# A nanobody against a Pseudomonas MarR family regulator

A lysine on a helix of this target, a MarR family transcriptional regulator from Pseudomonas, points its positive charge among all three binding loops (CDRs) of a nanobody. The structures and effects on binding described here come from computation, with no experiment behind them.

Target: MAKSSGTQPKLSKVQANVMLWLSQGWDAHVPHGSVVEINGKHICNTATLHALEKAGLVAKEQSGLWTSTPEGKKLSPSYQEMDRE

Starting nanobody: EVQLLESGGGLVQPGGSLRLSCAASGRTSIRYEMGWFRQAPGKGREFVATIIWAFGITYYGDSVKGRFTISRDNSKNTAYLQMNSLRAEDTAVYYCAARDNLETDDDEPERFDYWGQGTQVTVSS

Computed backbone of the complex, before any changes:
Amino acid sequence: MAKSSGTQPKLSKVQANVMLWLSQGWDAHVPHGSVVEINGKHICNTATLHALEKAGLVAKEQSGLWTSTPEGKKLSPSYQEMDRE
Amino acid sequence: EVQLLESGGGLVQPGGSLRLSCAASGRTSIRYEMGWFRQAPGKGREFVATIIWAFGITYYGDSVKGRFTISRDNSKNTAYLQMNSLRAEDTAVYYCAARDNLETDDDEPERFDYWGQGTQVTVSS
Repeated sequence: MAKSSGTQPKLSKVQANVMLWLSQGWDAHVPHGSVVEINGKHICNTATLHALEKAGLVAKEQSGLWTSTPEGKKLSPSYQEMDRE
Repeated sequence: EVQLLESGGGLVQPGGSLRLSCAASGRTSIRYEMGWFRQAPGKGREFVATIIWAFGITYYGDSVKGRFTISRDNSKNTAYLQMNSLRAEDTAVYYCAARDNLETDDDEPERFDYWGQGTQVTVSS
């Protein structure tokens, strides 16, 4: 997955899911091993986080939490709730 | 529960174009993914294209990349498949499909929970 210059980045679906969680205000952490948790759920493995980090979309803070970078925050989801009939 | 209402399809000559539409109702999720599979006689369902709704990120099967374009109109909850440069091997029943999660990059048909009725696309000289 390579970041596209001047256009939407090409993410895997699992990578996109991480960015959606972070856009909702959650942080990711690695409680142990290669397990990545967001909102108390096992979301992906650390390889996913490292790929997003290499793409410049997430970063590890001193606290050990992983959050969106300014570039990652540009991935603003466009979504209308459709749970209406 | 998601219901998918398909339209489009038909008979075209090689090199022609068609646009399929699929309107979704009864769903809500920021993790929604929608697209198309196709099935030719005697074959399994083949991944054609999908779009991650929230980000508009698109994915294509190798056999259609560069010729087909998937898009969405968020205000109408509708996805479109623009099929250009059609070939005889594109002849199939095309099924709109959707899932309400992004748990896997796997595009196998059993990973999709919601299906339209299918529409026939026939490319014949």

Numbering runs sequentially along each chain, without an antibody scheme. Substitutions are always in the binder, and each mutant is built on and compared with the running best.

## Around the target's K13

What follows from T to I at position 28, T to E at 58 and D to E at 107? Binder T28 rests on target M82, T58 hydrogen-bonds through its backbone to K10, and D107 grazes K13. Predicted affinity rises, making this the running best. I28 has no steady contact and E58 keeps the backbone bond. The longer E107 forms a salt bridge with K13, a plausible but unisolated source of the gain.

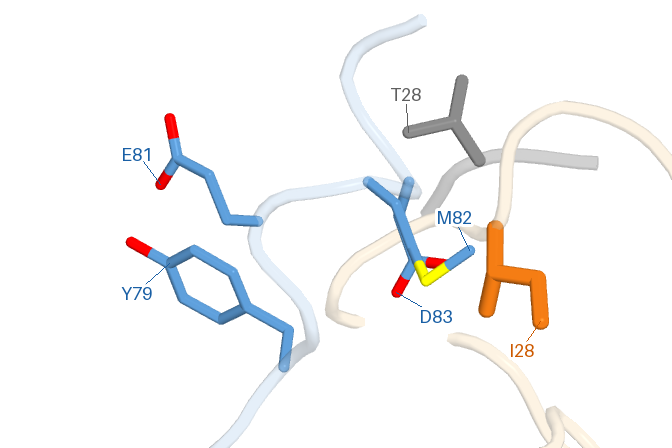
T to I at position 28, with the old side chain gray, the new one orange, and target residues including Y79 and M82 blue. These views use one predicted model apiece and draw its polar contacts as dashes; the text counts only contacts that most of the models share.

How about E to D at position 33 with D to Y at 105? E33 salt-bridges target K13, while D105 touches S12 and bonds to K13's backbone. Computed binding drops sharply. D33 keeps the bridge but packs less. Y105 bonds to N17 instead of the backbone, perhaps a poor trade.

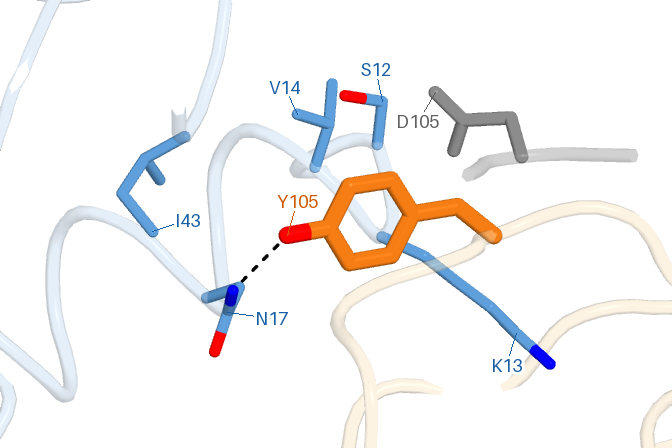
D to Y at position 105, near target K13, V14 and N17.

What of E to Y at position 33 with L to E at 102? Both original residues lie against target K13, and L102 also meets N17. The modelled interaction gets much weaker. No reliable pose emerges, but losing a salt bridge and a hydrophobic contact could explain it.

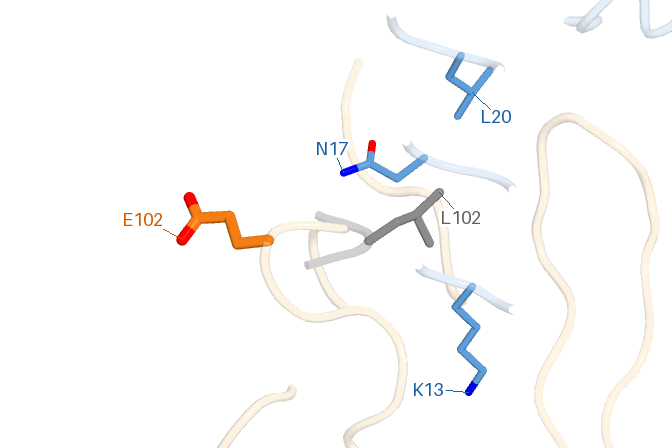
L to E at position 102, overlaid on the earlier pose near target K13 and N17.

How do R to Y at position 27 and D to Q at 105 fare? R27 touches target R84, and D105 holds K13's backbone. Predicted affinity falls steeply. The binder shifts, Y27 only brushes M82, and Q105 bonds to V14's backbone instead. A neutral amide may suit this positive neighborhood less well.

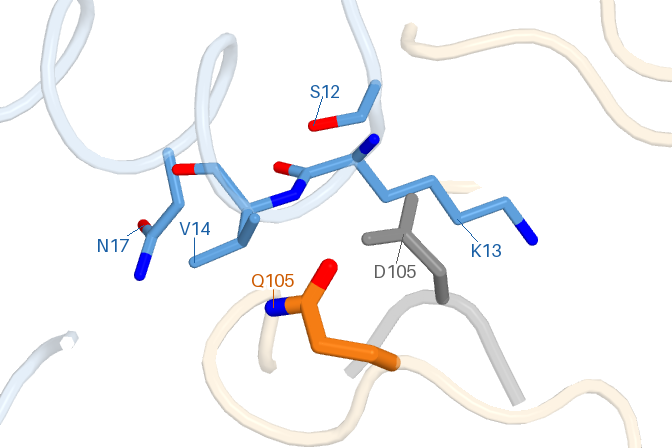
D to Q at position 105, beside target S12, K13 and V14.

## CDR1 and CDR3 along the helix

What happens with R to N at position 31, W to L at 53 and E to D at 107? R31 bonds to target N17 and Q24 and lies against W21, W53 skims S78, and E107 bridges to K13. This mutant is expected to reduce affinity greatly. Its pose is uncertain, though the shorter side chains may fall short of their partners.

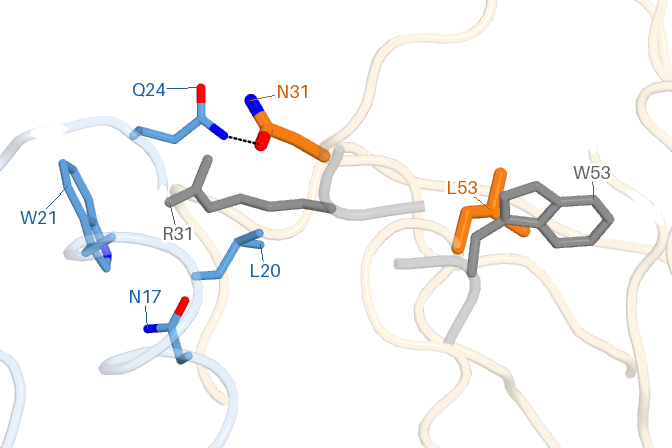
R to N at position 31 and W to L at 53, with target N17, W21 and Q24.

And Y to L at position 32 with E to D at 33? Y32 has no steady target contact, while E33 pairs with target K13. Computed binding goes up, and this mutant becomes the running best. L32 stays off the target, D33 keeps both packing and salt bridge, and E107 packs less on K13. These contacts do not explain the gain, but D33's success here casts suspicion on Y105 in the earlier pairing.

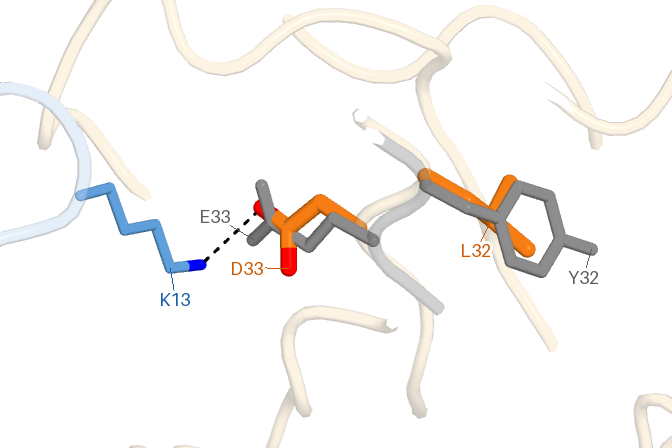
Y to L at position 32 and E to D at 33, with target K13.

Where do R to Q at position 27, T to L at 104 and E to Y at 107 lead? R27 grazes target D83, T104 grazes K13 and V14, and E107 supplies a salt bridge. The modelled interaction weakens greatly. Q27 loses contact and L104 adds little. Y107 touches K13 but cannot pair with its charge, the likeliest cost.

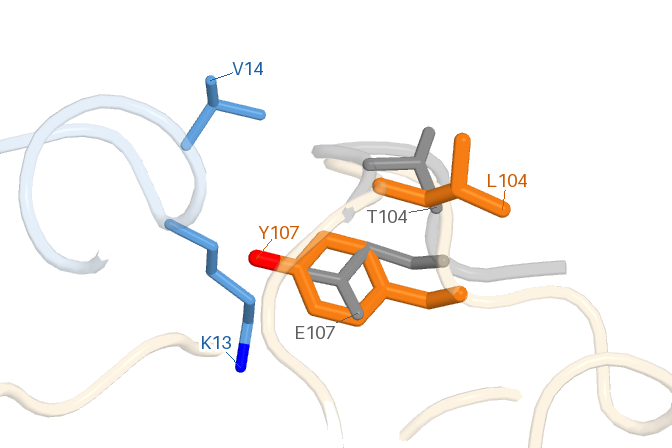
E to Y at position 107 and T to L at 104, near target K13 and V14.

What comes of R to Y at position 99 with E to Q at 107? R99 puts a positive charge near target K13, and E107 a negative one. Predicted affinity falls a long way. Y99 makes no lasting contact, and Q107 merely leans on K13. Losing the bridge may outweigh any relief from repulsion.

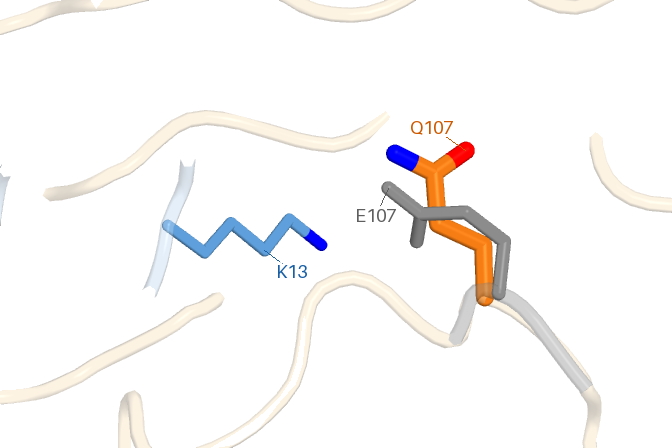
E to Q at position 107, beside target K13.

What about I to F at position 30, R to Q at 99 and D to H at 105? I30 nestles against target L20 and Y79, R99 sits near K13, and D105 bonds to the backbone of K13 and V14. Computed binding goes far down. With no dependable pose, crowding by F30 and loss of D105's bonds remain guesses.

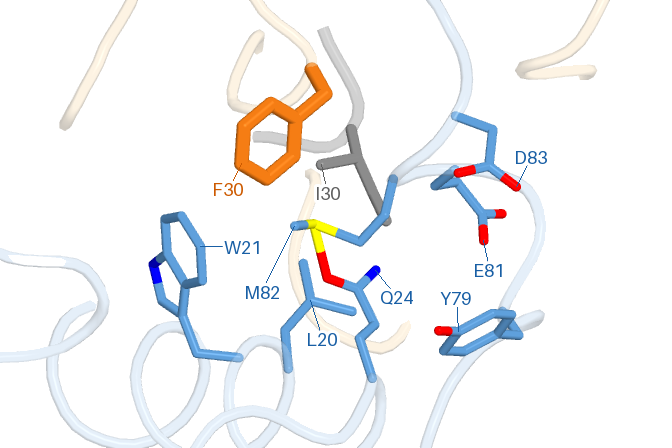
I to F at position 30, near target L20 and Y79.

## The hydrophobic patch and its rim

How does the design take D to P at position 33, F to V at 55 and L to M at 102? D33 and L102 contact target K13, while F55 sits among A16, M19, L20, L75 and P77. A large loss of affinity is predicted. The binder cannot be placed confidently. Valine probably underfills the patch, and proline cannot form a salt bridge.

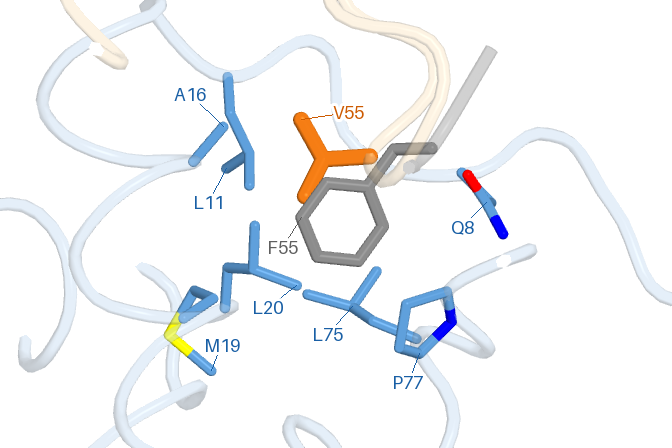
F to V at position 55, overlaid on the earlier pose among target M19, L20, L75 and P77.

What do R to Y at position 27 and R to L at 99 bring? R27 skims target D83, and R99 lies near K13. The modelled interaction gets far weaker. Y27 gains contact with D83 and E85, L99 has no steady partner, and D105 loses its bond to V14. Possibly R99 helps organize CDR3 despite its charge.

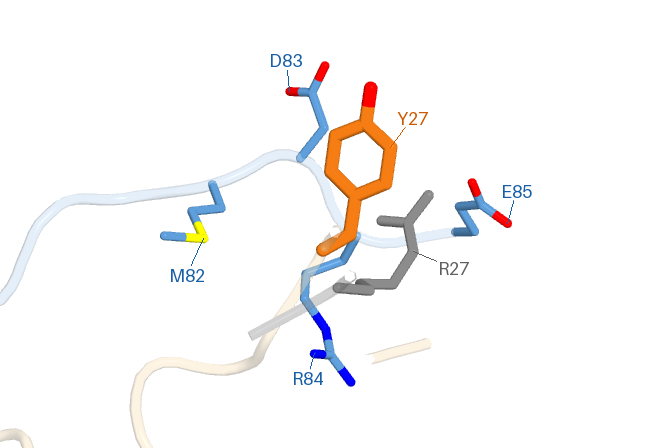
R to Y at position 27, near target D83 and E85.

What is the effect of R to A at position 31 with I to Y at 57? R31 spans target N17, L20, W21 and Q24, while I57 touches K10 and L11. The pair is expected to reduce affinity substantially. Y57 keeps the same partners but A31 only brushes L20, which points to arginine's lost bonds and packing.

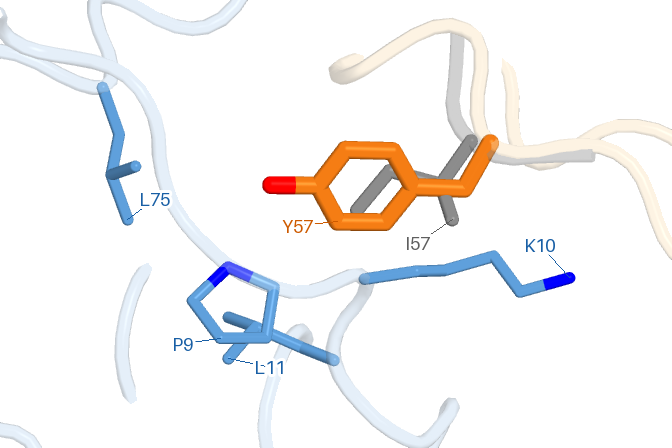
I to Y at position 57, beside target K10 and L11.

And R to I at position 31 with E to T at 58? R31 bonds to the target helix, and E58's backbone to K10. Predicted affinity plunges. The pose is unreliable, but isoleucine's side chain cannot replace arginine's hydrogen bonds.

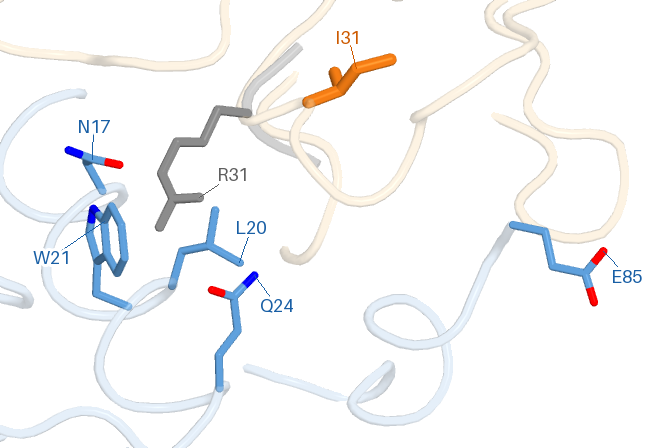
R to I at position 31, near target N17, W21 and Q24.

How do I to S at position 30 and R to D at 31 compare? Both originals touch target L20, with I30 also reaching Y79 and R31 bonding to N17 and Q24. Computed binding goes down. S30 loses Y79, and D31 just skims L20. New contacts from binder I28 and W53 to target Q80 may soften the loss.

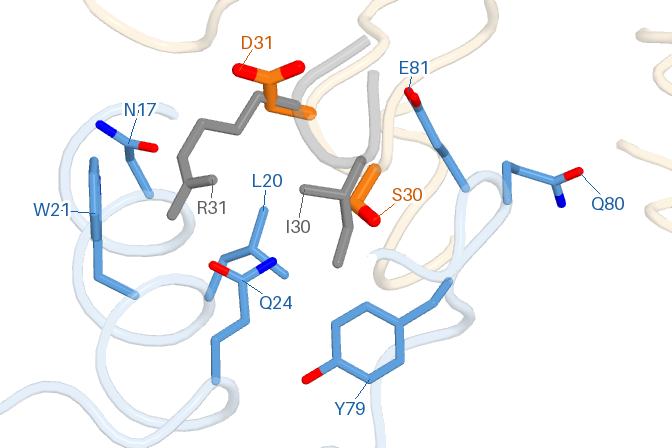
I to S at position 30 and R to D at 31, near target L20, Q24 and Y79.

What results from D to N at position 33 with F to A at 55? D33 pairs with target K13, and F55 covers the hydrophobic patch. The modelled interaction becomes much weaker. No trustworthy pose is found, and either the missing charge or the missing ring could be responsible.

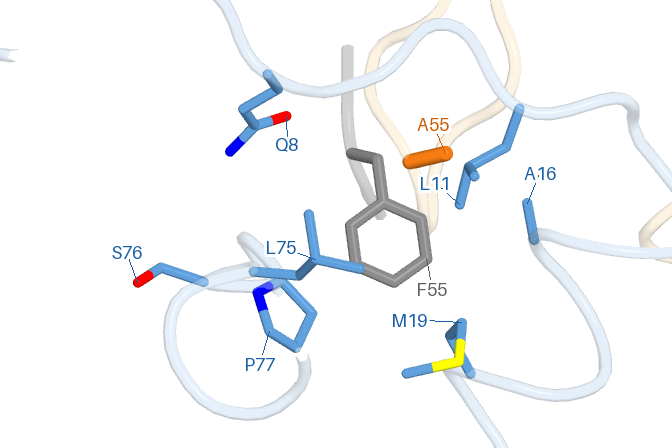
F to A at position 55, overlaid on the earlier pose near target M19, L75 and P77.

## The start of the helix and its neighbors

What happens with T to I at position 104 and D to E at 105? T104 grazes target K13 and V14, whose backbone D105 holds. Predicted affinity falls. I104 loses contact, E105 trades the V14 bond for one to S12, and L102 slips off K13. Aspartate's shorter reach may fit this helix end better.

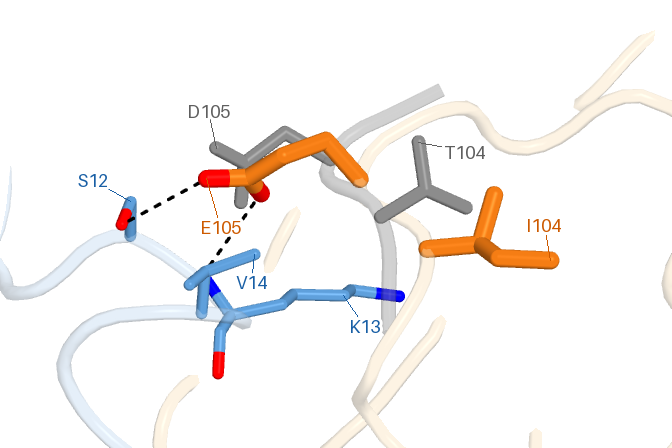
D to E at position 105 and T to I at 104, beside target S12, K13 and V14.

What of R to S at position 31, Y to T at 59 and L to S at 102? R31 and L102 lie along the target helix, while Y59 touches K10 and K13 and bonds to L11's backbone. Computed binding goes down steeply. The pose is uncertain, but such small side chains probably surrender much packing.

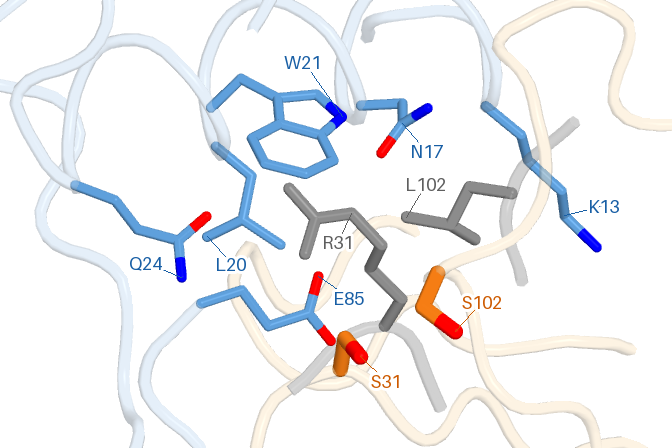
R to S at position 31 and L to S at 102, overlaid on the earlier pose near target K13, N17 and W21.

## What this target asks of a binder

The overall best design carries I28, L32, D33, E58 and E107. Its predicted affinity is far above the start's, and its interface is modelled with moderate confidence.

Final nanobody: EVQLLESGGGLVQPGGSLRLSCAASGRISIRLDMGWFRQAPGKGREFVATIIWAFGIEYYGDSVKGRFTISRDNSKNTAYLQMNSLRAEDTAVYYCAARDNLETDDEEPERFDYWGQGTQVTVSS

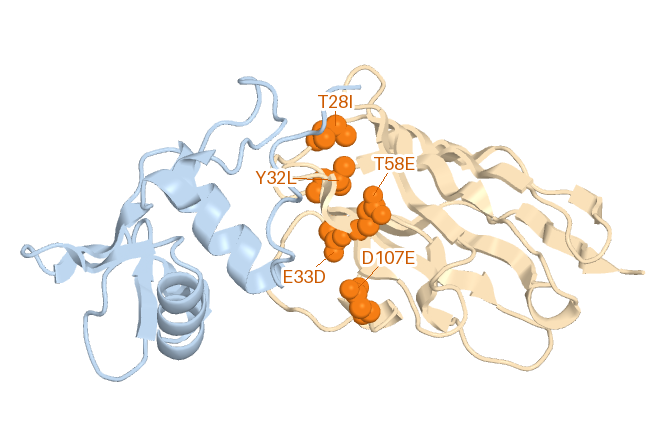
The final complex, target pale blue and binder pale orange, with side chains that differ from the start as orange spheres.

Every mutant combines substitutions, so individual preferences are inferences. The predictions favor surrounding target K13 with acids at binder positions 33 and 107, plus packing from I52, Y59 and L102. They favor a short acid at 105 for the backbone of K13 and V14, and a long hydrogen-bond donor, R31, for N17 and Q24. Hydrophobic side chains suit the area around target L20, with aromatic F55 in the patch and I30 beside Y79.

They disfavor neutralizing those acids, shrinking F55 or replacing R31. Even R99, which looks repulsive beside K13, is worth keeping, since every mutant that replaces it is predicted to bind much more weakly.